# Editing a minibinder against a Sphingobium PqqD family protein

Our target is the HPr-rel-A system PqqD family protein from Sphingobium.

Target sequence: MTAERRYHQDSNAALCVLEDITLLYHRSSGQTHMVISPVPEILDALGEDDSPVTAAQVHARLERRYDLGEPEQAIAEIEAHLAGLTALGVVRRA

Starting binder: NNNRFKNLILSSNETDEQLKEAIREVLDREGVERLIKAVEKAIKSLEKMLKKEKPGSEEYIELMSMRDFSRRVLKVLKEVRAD

Predicted complex (target, then binder):
Amino acid sequence: MTAERRYHQDSNAALCVLEDITLLYHRSSGQTHMVISPVPEILDALGEDDSPVTAAQVHARLERRYDLGEPEQAIAEIEAHLAGLTALGVVRRA
Amino acid sequence: NNNRFKNLILSSNETDEQLKEAIREVLDREGVERLIKAVEKAIKSLEKMLKKEKPGSEEYIELMSMRDFSRRVLKVLKEVRAD
């Protein structure tokens, strides 16, 4: 049984938010990533405070500003995006 | 896929062909045009930011890498459009 996963931004990534795109520079690898919505919105929700958060908490933060539709489906999609960002090394699992 | 939360992530360690494949999978013709315009604006913003940073600083190196990759993505997008 997997415990509910918590996520926070990796401090080794530099971010530059530019309208509809976000550029990420991962300092340890020197790799750059170009990320298009809704992933910049997810990263902003992660950065609201210093505490690691679950996908459900990310969903709750995003729901303040956006209509995300059916909550269960939206949370699953956010989990998938968080997993992808973790694989890229710009989000870290706690 | 028509997932509302589908995103596009392009990475500097991918080949140009891998970048093209990722773009084609996610974006239609109108999407490619919109992204070209967004990347052109991003390059202009990055160039302005670079003027404010000391050459050789960590911030300058980071911004230069972002601008250079954005230029590469712009080239790839224009090639996809032409196909």

Every structure and binding effect here is a computer prediction, not a measurement.

## K6R + E59R + S65G

In the starting binder, K6 grazes target S37 and H81, E59 has no steady partner, and S65 rests on target Y25. The candidate scores about level with the start, so its edits are dropped. R59 gains a hydrogen bond to target L15's backbone, perhaps offset by binder L8 losing its backbone bond to target I36.

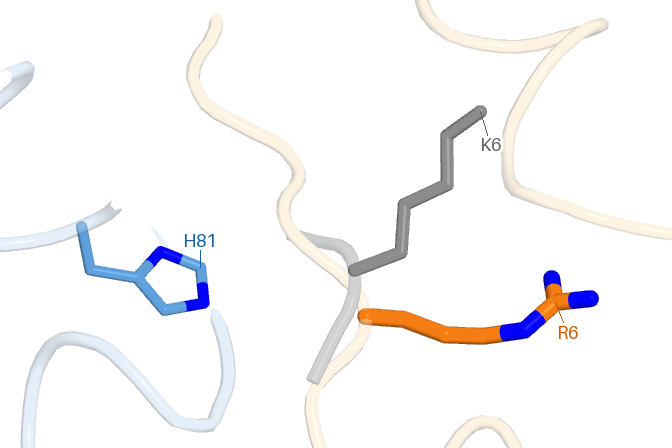
K6R near target H81, with the old side chain gray, the new one orange and the target blue. Only one of the repeated predictions is pictured each time, with dashes for its possible hydrogen bonds; only those that persist from model to model count as bonds in the text.

## L8P + A42E + E62M

Binder L8 lies against target I36, A42 against target L18 and I21, and E62 against target Y25 while salt-bridging R27. The prediction is essentially unchanged, and the start stays. Proline keeps the backbone bond, but the binder shifts, apparently trading contacts evenly.

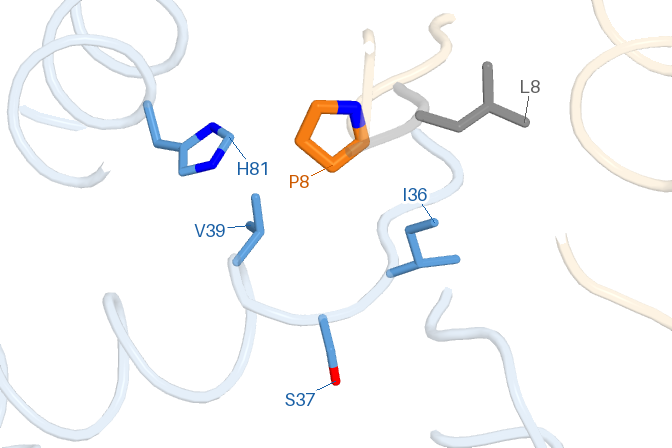
L8P with target I36, S37, V39 and H81.

## S11H + L35K + E62I

Binder S11 hydrogen-bonds to target H33, L35 covers target I36, and E62 pairs with target R27. This candidate comes out far behind in the prediction. H11 keeps the hydrogen bond, but I62 cannot form the salt bridge, and K35 puts charge beside greasy I36, a plausible cost.

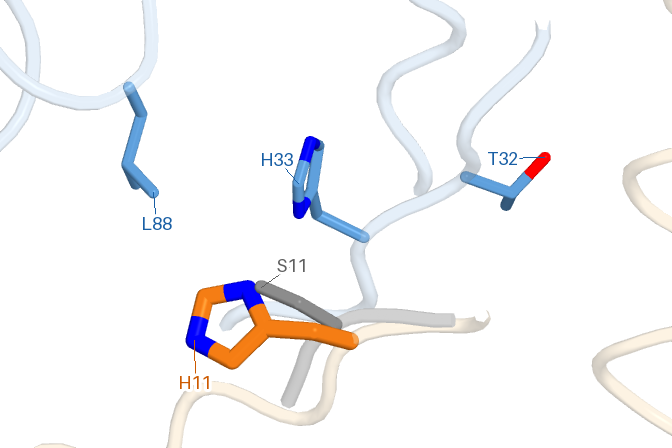
S11H with target T32, H33 and L88.

## F5L + N7L + I9S

Binder F5 touches target P38, L68 and H81, N7 also meets H81, and I9 sits on target V35 and L88. The result scores below the start. Both leucines make contact, but S9 only brushes its neighbors, probably leaving a hydrophobic patch poorly covered.

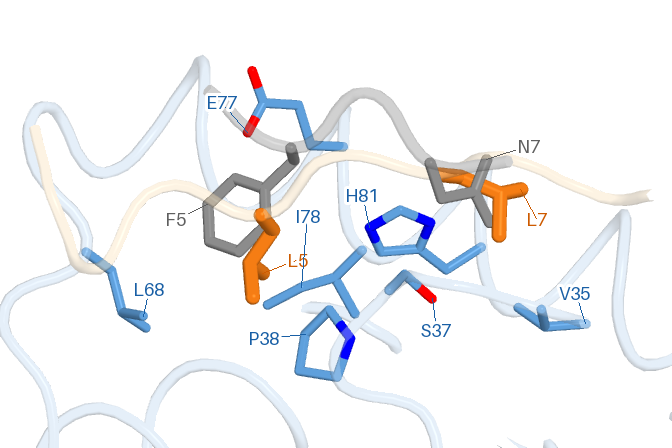
F5L + N7L with target V35, S37, P38, L68, E77, I78 and H81.

## L35Y + S65Q + V73R

These helix positions touch target I36, Y25 and M34, respectively. The candidate scores far below the start. Y35 and Q65 keep their partners, while R73 loses M34 and two hydrogen bonds vanish elsewhere. Charge probably suits this nonpolar spot badly.

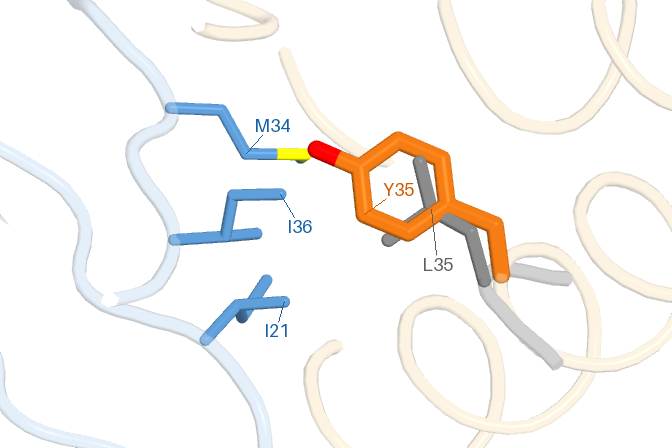
L35Y with target I21, M34 and I36.

## F5L + F69M + V73K

Binder F5 sits by target H81, F69 spans target T32 through M34, and V73 shares M34. In the prediction, this combination falls behind. K73 bonds to target T32's backbone, but M69 reaches only T32, suggesting that the broad aromatic ring is missed.

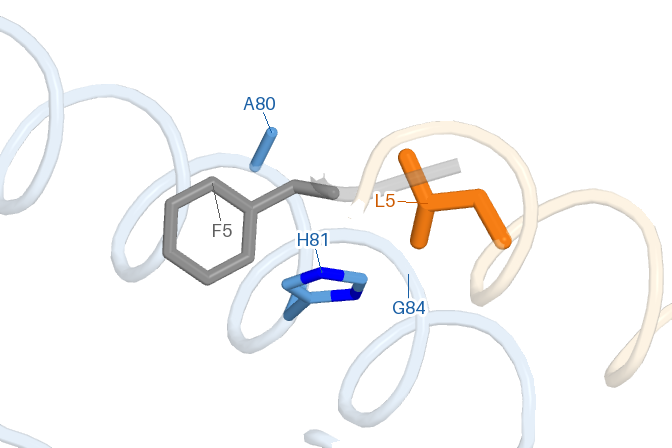
F5L with target A80, H81 and G84, the old binder overlaid on the new pose.

## F5S + E14M + A38V

Binder F5 contacts target P38, L68 and H81, E14 has no stable contact, and A38 skims target I21. We get roughly a tie and keep the start. S5 nearly lets go, while V38 meets target D20 and I21, so either the phenylalanine is dispensable or the other edits compensate.

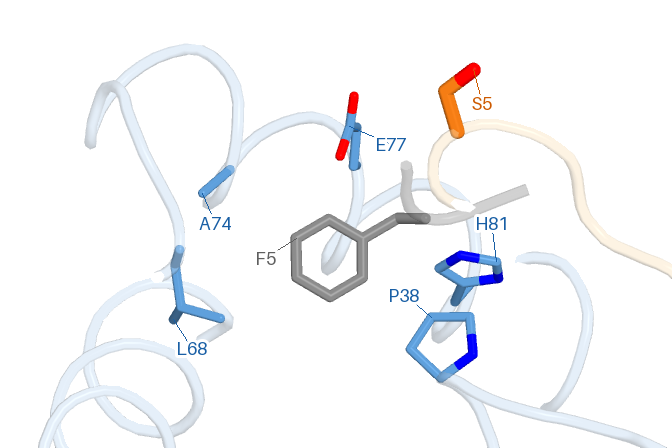
F5S with target P38, L68, A74, E77 and H81.

## F5E + E21A + E59R

Of these binder residues, only F5 steadily touches the target, including a backbone hydrogen bond to target H81. The candidate scores above the start and becomes the best design so far.

Neither E5 nor A21 holds a contact. R59 bonds to target L15's backbone, and binder E58 salt-bridges target R27. Both contacts also appear in the first candidate, which ties, so they don't explain the gain alone.

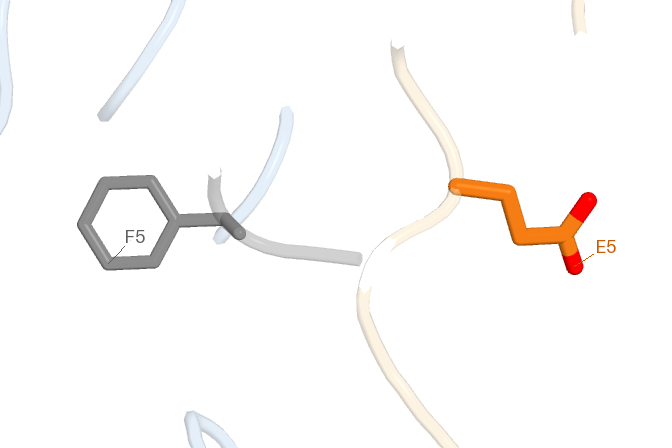
F5E, the old binder overlaid on the new pose, with no target residue close enough to draw.

## L8E + R59E + E62S

In our new reference, binder L8 touches target I36 without the backbone bond, R59 bonds to target L15, and E62 contacts target A14, Y25 and R27. This candidate comes out ahead in the prediction, and all three edits carry forward.

E8 restores the backbone bond and lies along target I36 and P38. S62 retains only Y25, and E59 loses its partner. Glutamate may seat the backbone better, its carbons packing while its charge stays in water.

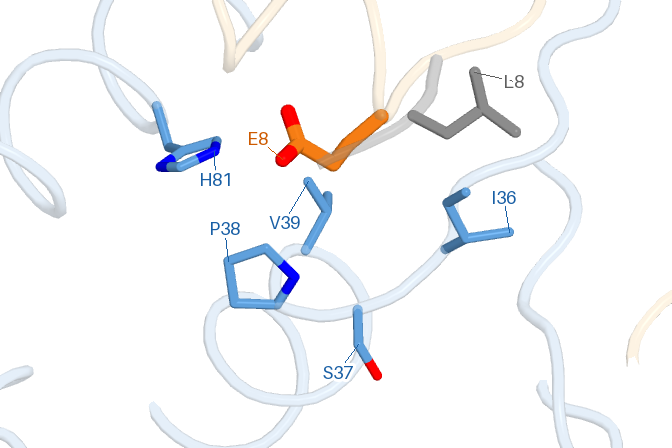
L8E with target I36, S37, P38, V39 and H81.

## S12N + M66I + V73F

Binder S12 bonds to target T32, M66 nestles among target A14, C16, L23, L24 and Y25, and V73 meets target M34. The result scores far below the best design so far. N12 and F73 keep their partners, but I66 reaches only L23 and Y25. A shorter, branched side chain probably underfills this pocket.

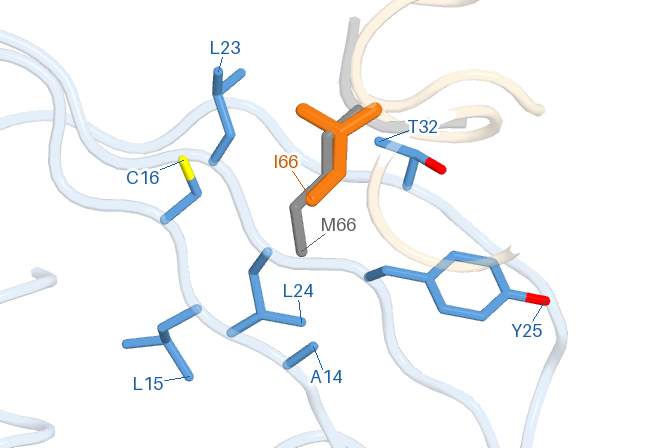
M66I with target A14, L15, C16, L23, L24, Y25 and T32.

## E8L + Y60W + S62E

Binder E8 holds target I36 and P38, Y60 has no steady partner, and S62 touches target Y25. The prediction puts this candidate behind. W60 finds no contact, and E62 regains the R27 salt bridge. L8 loses P38 and the backbone bond, the likelier cause.

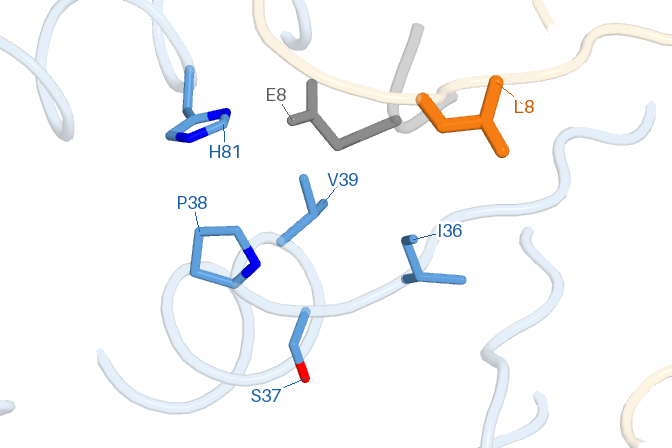
E8L with target I36, S37, P38, V39 and H81.

## A22K + E58Q + S62E

Binder A22 makes no lasting contact, E58 pairs with target R27, and S62 meets target Y25. The candidate scores about the same and is set aside. E62 takes over the salt bridge that Q58 gives up, suggesting that either position can supply the acid.

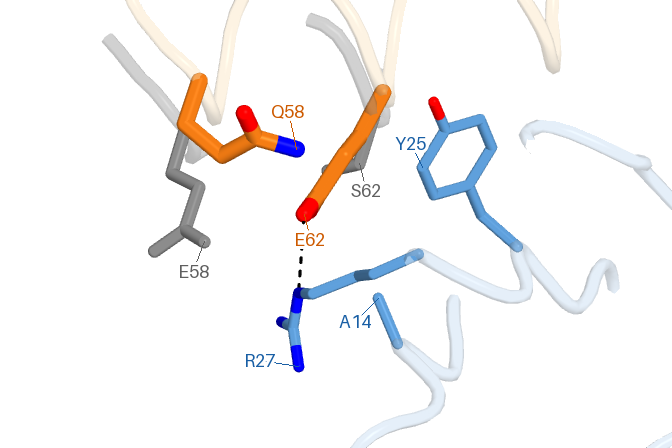
S62E + E58Q with target A14, Y25 and R27.

## E8L + S62E + S65A

Binder E8 bonds to target I36, and both serines lean on target Y25. This one scores below the best design so far. Y25 stays covered, but the backbone bond goes again. Since the previous candidate tolerates S62E, suspicion falls on E8L.

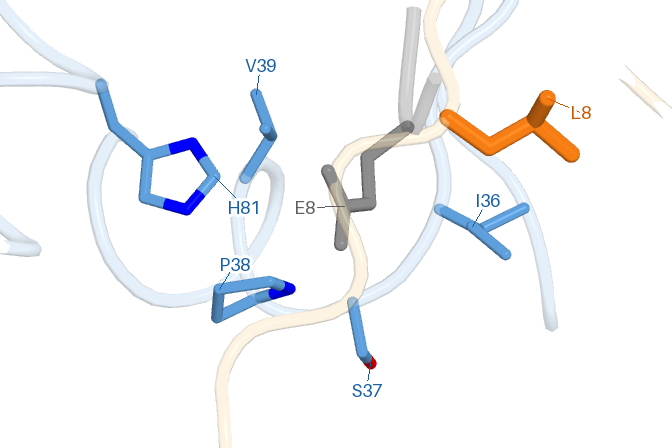
E8L beside target I36, S37, P38, V39 and H81.

## I9L + A42V + M49F

Binder I9 contacts target H33, V35 and L88, A42 meets target I21, and M49 meets target C16. The candidate lands far behind in the prediction. L9 keeps its partners, and V42 and F49 both reach target L18, yet the I36 backbone bond and binder K41's salt bridge to target E19 disappear. Extra bulk may unseat the binder.

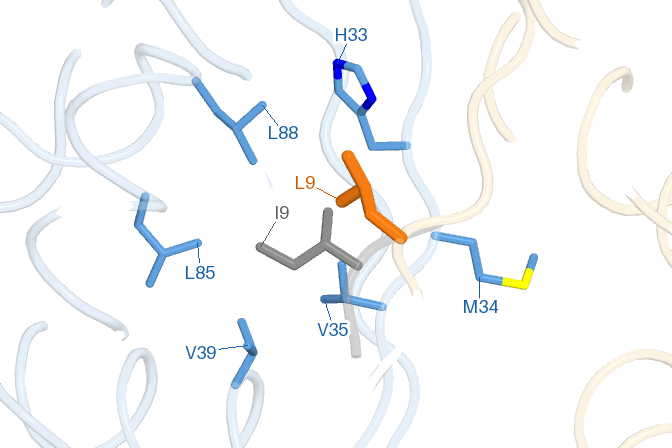
I9L with target H33, M34, V35, V39, L85 and L88.

## N7H + E8P + L35N

All three binder positions touch target I36, N7 only lightly. Together, the edits score far below the best design so far. H7 settles against I36, but P8 and N35 let go, probably leaving it poorly covered.

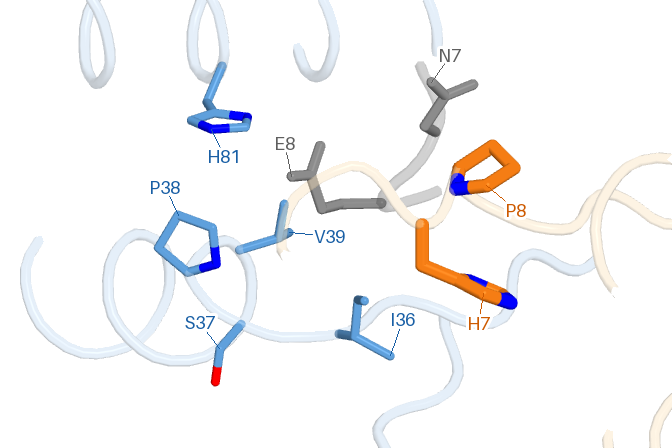
E8P + N7H with target I36, S37, P38, V39 and H81.

## E8L + V26A + E58Q

Binder E8 bonds to target I36, V26 grazes it, and E58 pairs with target R27. Here the prediction falls far behind. The backbone bond and the salt bridge both go, with no E62 to substitute, and those losses may add up.

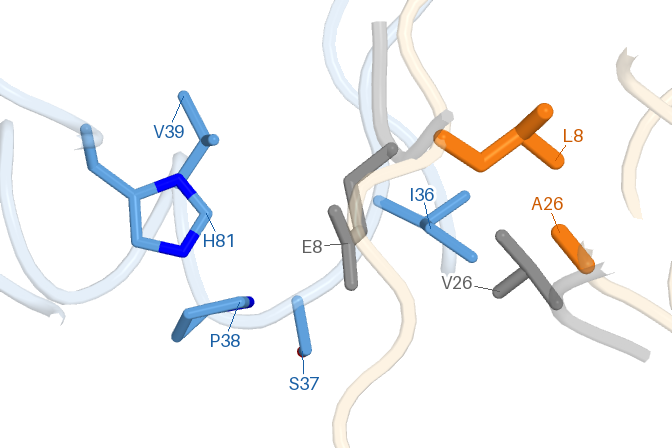
E8L + V26A with target I36, S37, P38, V39 and H81.

## E8R + F69M + S70F

Binder E8 lies along target I36 and P38, F69 covers target T32 through M34, and S70 skims target L23 and M34. This candidate scores far below the best design so far. Its modelled placement is too uncertain for contacts to explain why.

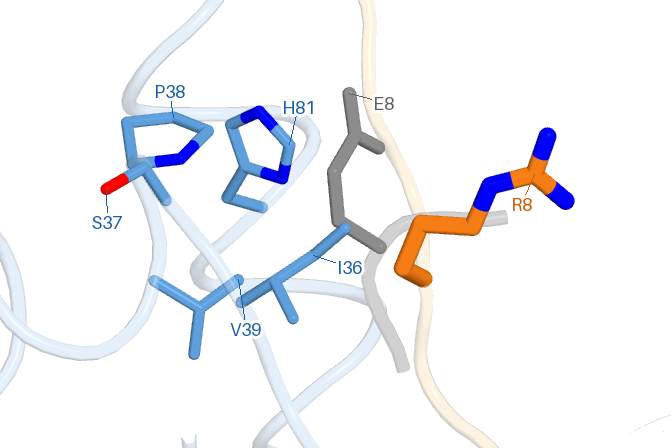
E8R with target I36, S37, P38, V39 and H81.

## E5V + E8N + L10E

Binder E5 now touches target H81, while E8 and L10 pair backbones with target I36 and M34. The candidate comes out behind in the prediction. Both backbone bonds survive and V5 adds target A80, so contacts offer little explanation. Replacing L10 with a charged residue may be costly.

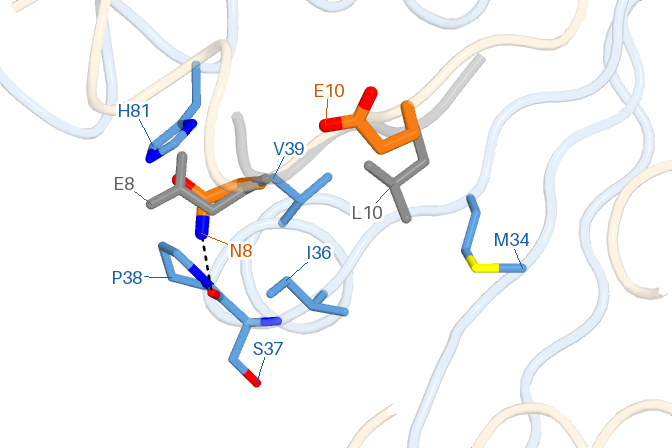
E8N + L10E with target M34, I36, S37, P38, V39 and H81.

## F5E + L8E + E21A + E62S

These are the net edits in the overall best design, reached with L8E + R59E + E62S. It scores far above the start, with a confidently predicted interface.

Final binder: NNNREKNEILSSNETDEQLKAAIREVLDREGVERLIKAVEKAIKSLEKMLKKEKPGSEEYISLMSMRDFSRRVLKVLKEVRAD

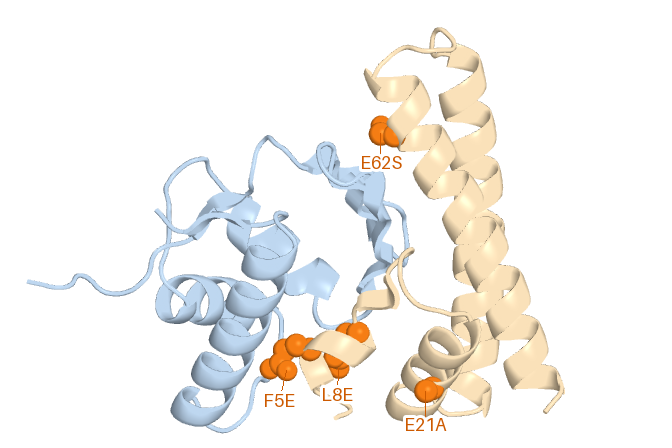
The final complex, with the target pale blue, the binder pale orange and the changed side chains as orange spheres.

So what does this target want? Because the edits come in groups, each preference is an inference. The predictions favor backbone pairing from binder positions 8, 10 and 12 to target I36, M34 and T32, with glutamate at 8.

Around that pairing, they favor well-fitted hydrophobic side chains on the binder: I9 on target V35 and L88, L35 on target I36, aromatic F69 and compact V73 on target M34, and long, flexible M66 in the pocket by target L23 and Y25. They also favor an acid at binder 58 or 62 facing target R27.

They disfavor polar or charged replacements at those hydrophobic positions, and added bulk at binder 42 and 49 together. New contacts tend not to pay when they come at the expense of the backbone pairing.